The binder covered a broad face of its target, an Lrp/AsnC family transcriptional regulator from a candidate division WOR-3 bacterium. That face was mostly β-sheet, bordered by loops and helices. The 92-residue minibinder laid its second strand along the sheet's edge and two helices across it. All structures and binding effects here were computed and would need experimental confirmation.

Target: MKKTAFVLINCLPGKTKQVLHKLQQIPNVEYAEMVLGPYDIIAIVQTNEIETIAVIVDEKIRTIDGVEETITCVAISKEDISGLIF

Starting binder, the first lead: MSRKRRKKIVIVPGDGGTMVVVVFDNGRNGNLSRGERIRRLLRALEFMAKRYESRLKNDPDLDDEEKERLKRMIKILKRMIKILREFLAENS

The two are predicted to dock like this:
Amino acid sequence: MKKTAFVLINCLPGKTKQVLHKLQQIPNVEYAEMVLGPYDIIAIVQTNEIETIAVIVDEKIRTIDGVEETITCVAISKEDISGLIF
Amino acid sequence: MSRKRRKKIVIVPGDGGTMVVVVFDNGRNGNLSRGERIRRLLRALEFMAKRYESRLKNDPDLDDEEKERLKRMIKILKRMIKILREFLAENS
Repeated sequence: MKKTAFVLINCLPGKTKQVLHKLQQIPNVEYAEMVLGPYDIIAIVQTNEIETIAVIVDEKIRTIDGVEETITCVAISKEDISGLIF
Repeated sequence: MSRKRRKKIVIVPGDGGTMVVVVFDNGRNGNLSRGERIRRLLRALEFMAKRYESRLKNDPDLDDEEKERLKRMIKILKRMIKILREFLAENS
């Protein structure tokens, strides 16, 4: 069963569109769009394993030039928490 | 010297064996408290839930599989929103 995370992203000024384009090239990022409000982008990450969400965020999203801050939110079972050790 | 921002993890228990796990930078950008970061998260989730509800109601091109995906996403979002609202109310 796929695991779904919502990743909220703030970007440096002027960088939002290029960050969006790079997010859309990442495998497992199923959707990304610019949003109005306290964040610039919301991305949806879907994986087969909960551990992969942390890797995608830390190694593929946060490393994009122009990403200033991320928040990742995922609903999981209690059994899955050991796989999200950060 | 390595510069690595520390992560902060908040685990919010819900009912039915579900938990909401929030992982965020605890860096210097914004200098926001935990509560303020959760409030910003909550606004973004609420925005997305409204967009997905609008698509479900108003987009004539959705097939049954896409409708079911949107329904599942809305359910996840609403569950997260409820859990996070209760967390904020208890810690205010």

Every mutated position belongs to the binder, and each design was built on and compared with the current lead.

## Design 1: G17F, V23N

Loop residue G17 and strand residue V23 made backbone hydrogen bonds to target K78 and T72, respectively. With both mutated, predicted binding went down sharply. No reliable complex emerged. Asparagine favors strands less than valine, and phenylalanine is less flexible than glycine, so either may have disturbed the pairing.

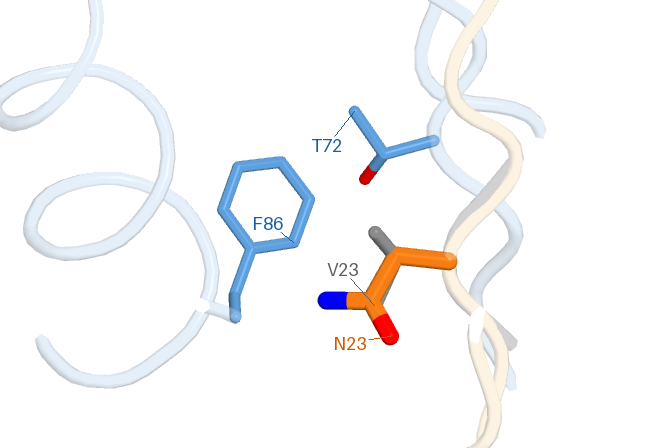
V23N near target T72 and F86, with the old side chain gray, the new one orange and target residues blue. Only one of the repeated predictions is pictured each time, with dashes for its possible hydrogen bonds; the discussion ignores those that don't recur across predictions.

## Design 2: M19Y, N26A

Strand residue M19 paired with target I76's backbone and packed against K78 and I81; loop residue N26 had no lasting contact. Predicted affinity improved, making this the current lead. Y19 kept the same partners and A26 stayed uninvolved. The ring may have covered I81 better, though neither mutation was tested alone.

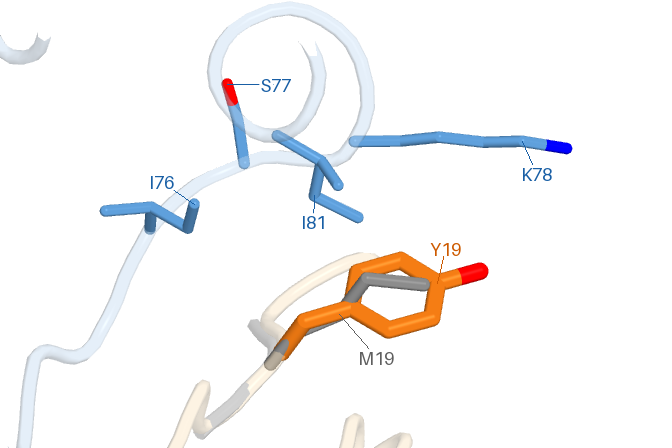
M19Y beside target I76, S77, K78 and I81.

## Design 3: V21F, R51Y

Strand residue V21 paired with target V74 and touched I76 and L84, while R51, in the first helix, formed a salt bridge with target E33. The computed effect on binding was unfavorable. F21 added packing against V74, but Y51 only grazed E33, and the binder lost contacts with target I44 and E30. Losing the charge pair plausibly outweighed the extra packing.

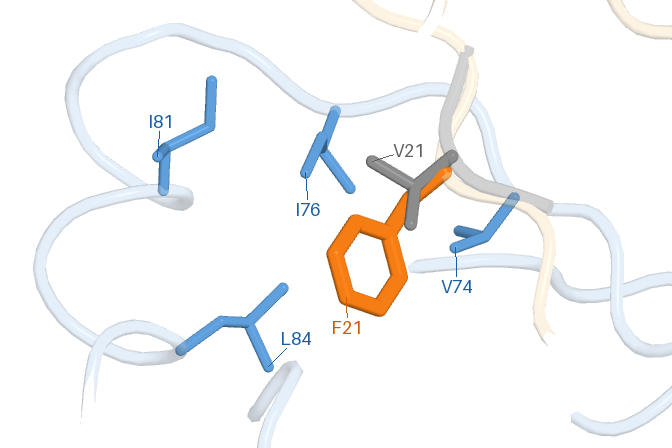
V21F among target V74, I76, I81 and L84.

## Design 4: D25A, L41Q, M80Q

Strand residue D25 formed a salt bridge with target R62. In the helices, L41 rested on target L8 and C73, and M80 on F6, C73, V74 and A75. The prediction for this trio: strongly unfavorable. It could not be placed confidently on the target, perhaps because it removed a charge pair while putting polar amides on a greasy surface.

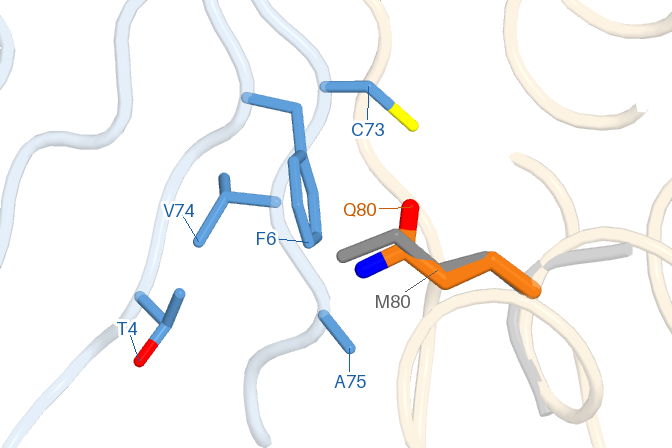
M80Q near target T4, F6, C73, V74 and A75.

## Design 5: I9T, F24R, M48R

I9, in the first strand, had no persistent contact; F24, in the second, lay against target I71, and helical M48 against I42. I'd call this a heavy loser for predicted binding. T9 remained uninvolved. Both arginines kept the old partners and added salt bridges, R24 to target E69 and R48 to E33, but binder Y52 left target I44. Partly burying two charges may have cost more than the bridges repaid.

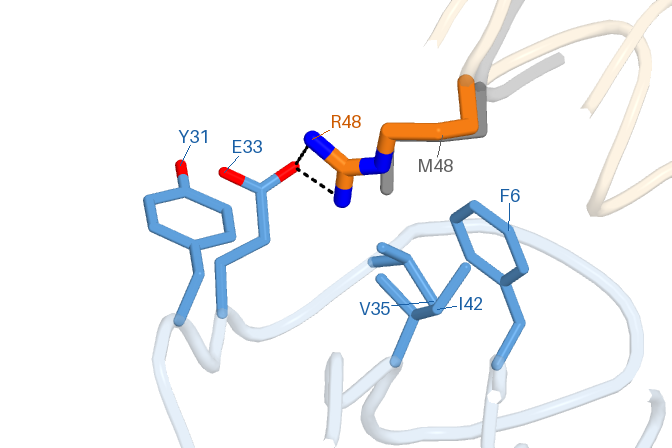
M48R among target F6, Y31, E33, V35 and I42.

## Design 6: K4Y, L41N

Loop residue K4 had no regular partner, whereas L41 packed on target L8 and C73. This variant was expected to bind less tightly than the current lead. Y4 found no partner, N41 kept both, and binder R69 lost its salt bridge to target E30. An amide likely sheds water there without hydrogen bonds to compensate.

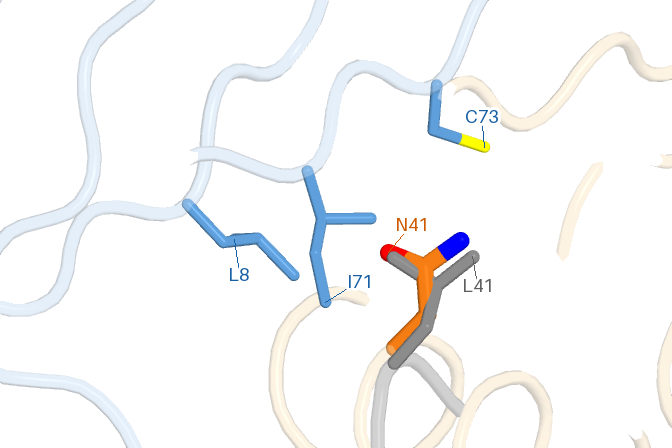
L41N beside target L8, I71 and C73.

## Design 7: Y19H, M73Y, L84Y

Y19 packed on target K78 and I81. In the binder's second helix, M73 touched target T4, and L84 grazed C73. Modelled binding fell steeply. H19 and Y84 kept their predecessors' contacts, while Y73 moved onto target F6 and I44. Elsewhere the binder gained some packing but lost contacts with target E69 and P38. These shifts did not clearly explain so large a drop.

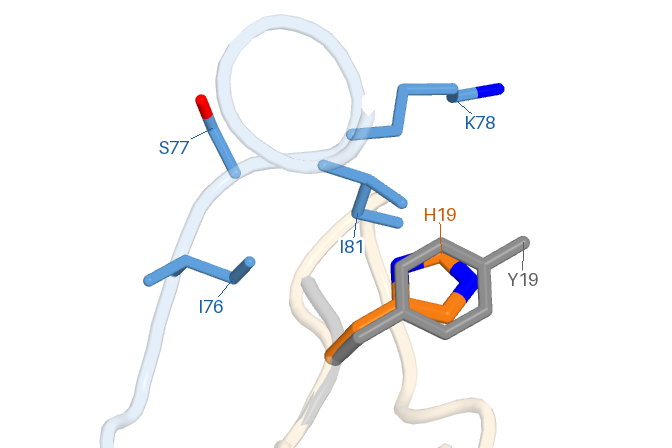
Y19H beside target I76, S77, K78 and I81.

## Design 8: K4L, F24R, R51F

K4 lacked a stable partner, F24 leaned on target I71, and R51 bridged to E33. For this variant, predicted affinity declined greatly. L4 stayed free, R24 again reached target E69, and F51 touched E33 without balancing its charge. The binder also lost its earlier salt bridges to E69 and E30, and its D25 approached the like-charged target D58. R24 may simply have displaced binder R37 from E69.

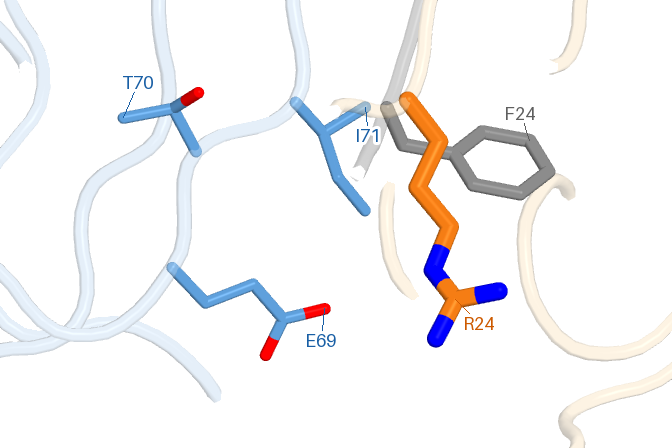
F24R near target E69, T70 and I71.

## Design 9: Y19L, M73W

Y19 lay against target K78 and I81, and M73 against T4. The computed verdict was favorable, and this became the current lead. L19 preserved the contacts, while W73 spread over target E30, Y31 and I44. Binder V22 now touched target I71, and binder Y52 hydrogen-bonded to E33. The broad indole plausibly covered surface that methionine had missed, although leucine may share the credit.

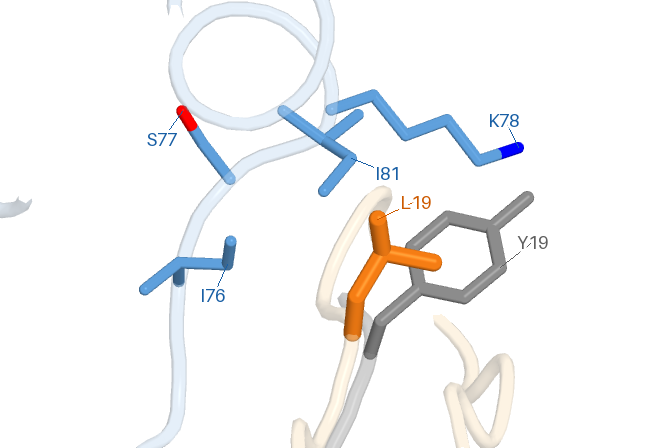
Y19L beside target I76, S77, K78 and I81.

## Design 10: I11N, F24Y, L41R

I11, in the first strand, touched target I81; F24 met I71, and L41 met L8, I71 and C73. The forecast for binding: very unfavorable. No dependable binding arrangement appeared. All three mutations added polarity to hydrophobic contacts, with the charge at 41 probably hardest to accommodate.

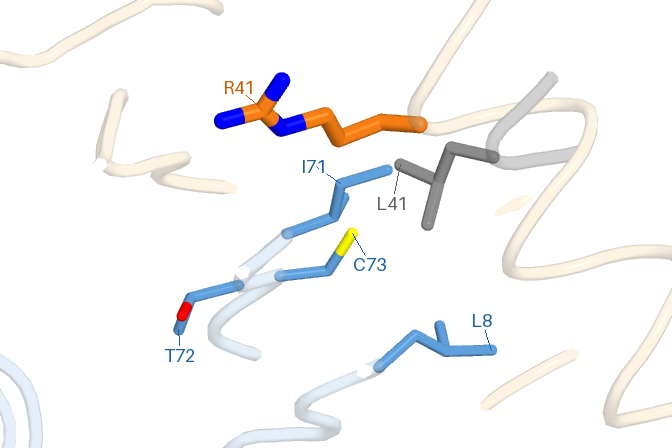
L41R near target L8, I71, T72 and C73.

## Design 11: D25H, F47Y

D25 bridged to target R62 and hydrogen-bonded to T70, while F47, in the first helix, touched L36. I'd call this pair about neutral for predicted binding, and it was not kept. H25 packed against R62 and hydrogen-bonded to target D58 and T70; Y47 shifted to V35. These contacts may have offset the missing salt bridge.

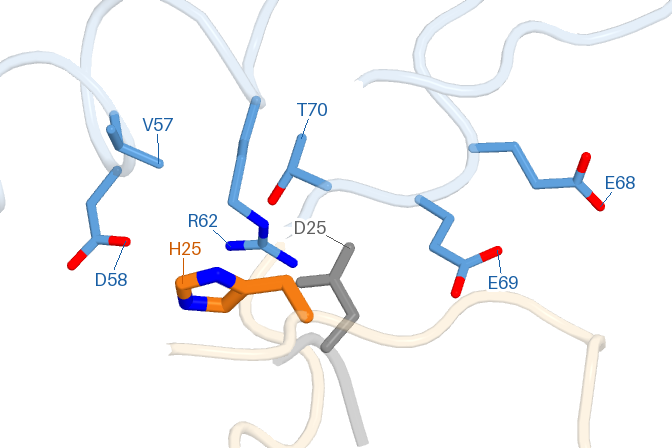
D25H among target V57, D58, R62, E68, E69 and T70.

## Design 12: G17Q, V20I

G17 bonded to target K78's backbone, and strand residue V20 only brushed C73, V74 and A75. Going by the model, this variant may well bind less tightly than the current lead. Both positions kept their contacts, and binder N29 gained a hydrogen bond to target E69, leaving the decline unexplained. The loop may prefer glycine's flexibility.

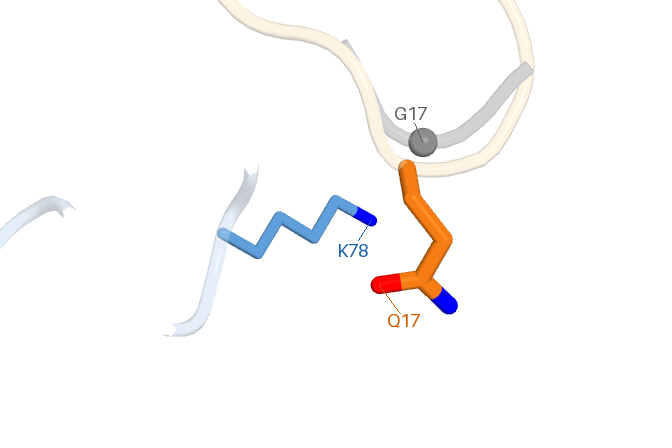
G17Q next to target K78.

## Design 13: L41W, R72Q

L41 sat against target L8, I71 and C73, while R72, in the second helix, hydrogen-bonded to Q46. Predicted binding went down substantially. W41 retained only I71, and Q72 had no consistent contact. Tryptophan was probably too bulky for leucine's niche, suggesting that fit mattered alongside hydrophobicity.

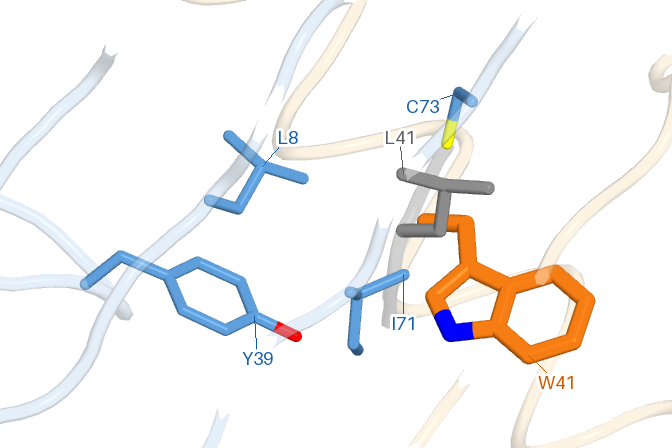
L41W near target L8, Y39, I71 and C73.

## Design 14: I76T, M80F

In the binder's second helix, I76 touched target T4 and F6, and M80 covered F6, C73, V74 and A75. For this pair, computed affinity declined. T76 lost T4, while F80 kept all of methionine's partners. Either the smaller, more polar threonine or the rigid ring could have worsened the fit.

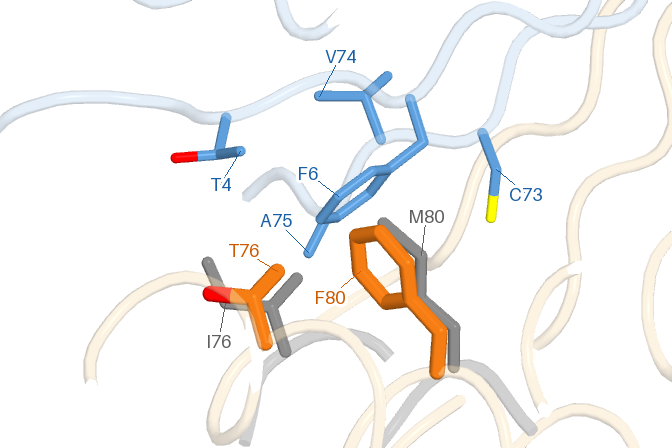
M80F and I76T against target T4, F6, C73, V74 and A75.

## Design 15: L19M, V23I, L77A

L19 packed on target K78 and I81, V23 paired with T72, and helical L77 touched F6. The predicted effect was roughly neutral, so the current lead stood. M19 lost K78, while I23 and A77 kept their partners. Binder M48 and W73 now also reached target F6, perhaps compensating for the smaller alanine.

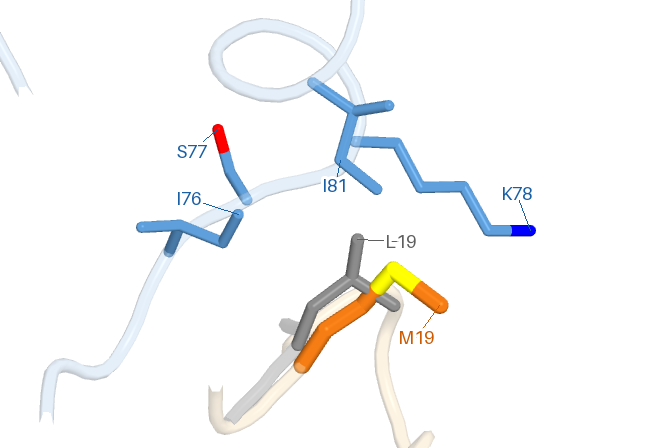
L19M beside target I76, S77, K78 and I81.

## Design 16: D25E, M48Q, R72E

D25 engaged target R62 and T70, M48 packed on V35 and I42, and R72 hydrogen-bonded to Q46. The prediction for this combination: favorable, making it the current lead. E25 gave up T70 but kept the R62 salt bridge and added packing there. Q48 retained I42 and hydrogen-bonded to target E33, binder R51 gained a bond to target M34's backbone, and E72 only skimmed target K2, T4 and Q46. Unlike arginine, glutamine could engage E33 without burying a charge, a plausible but untested source of the gain.

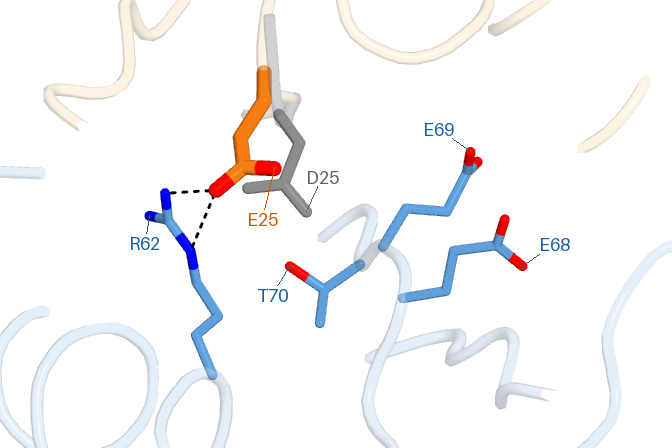
D25E near target R62, E68, E69 and T70.

## What the predictions favor

Design 16 was the best overall, predicted to bind far better than the start through a confidently modelled interface. It carried M19L, D25E, N26A, M48Q, R72E and M73W.

Final binder: MSRKRRKKIVIVPGDGGTLVVVVFEAGRNGNLSRGERIRRLLRALEFQAKRYESRLKNDPDLDDEEKERLKEWIKILKRMIKILREFLAENS

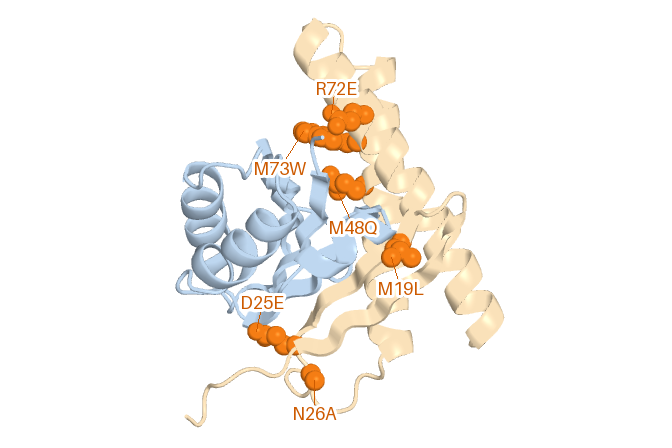
The final complex, with the target pale blue, the binder pale orange and side chains changed from the start as orange spheres.

Because mutations came in groups, each positional preference remains an inference. The predictions favored a binder strand paired with target T72, V74 and I76, with glycine at 17, leucine or a similar hydrophobe at 19, β-branched residues at 21 and 23, and phenylalanine at 24 against target I71.

Across the sheet, they favored fitted hydrophobic side chains: leucine at 41 on target L8, I71 and C73, isoleucine at 76 and methionine at 80 on F6, and tryptophan at 73 on Y31 and I44. Polar groups belonged where they had partners, with glutamate at 25 facing target R62, and glutamine at 48 and arginine at 51 facing E33.

The predictions argued against polar or oversized residues at 41, aromatics at 51, and arginine at 24 or 48, where a new salt bridge did not rescue modelled binding.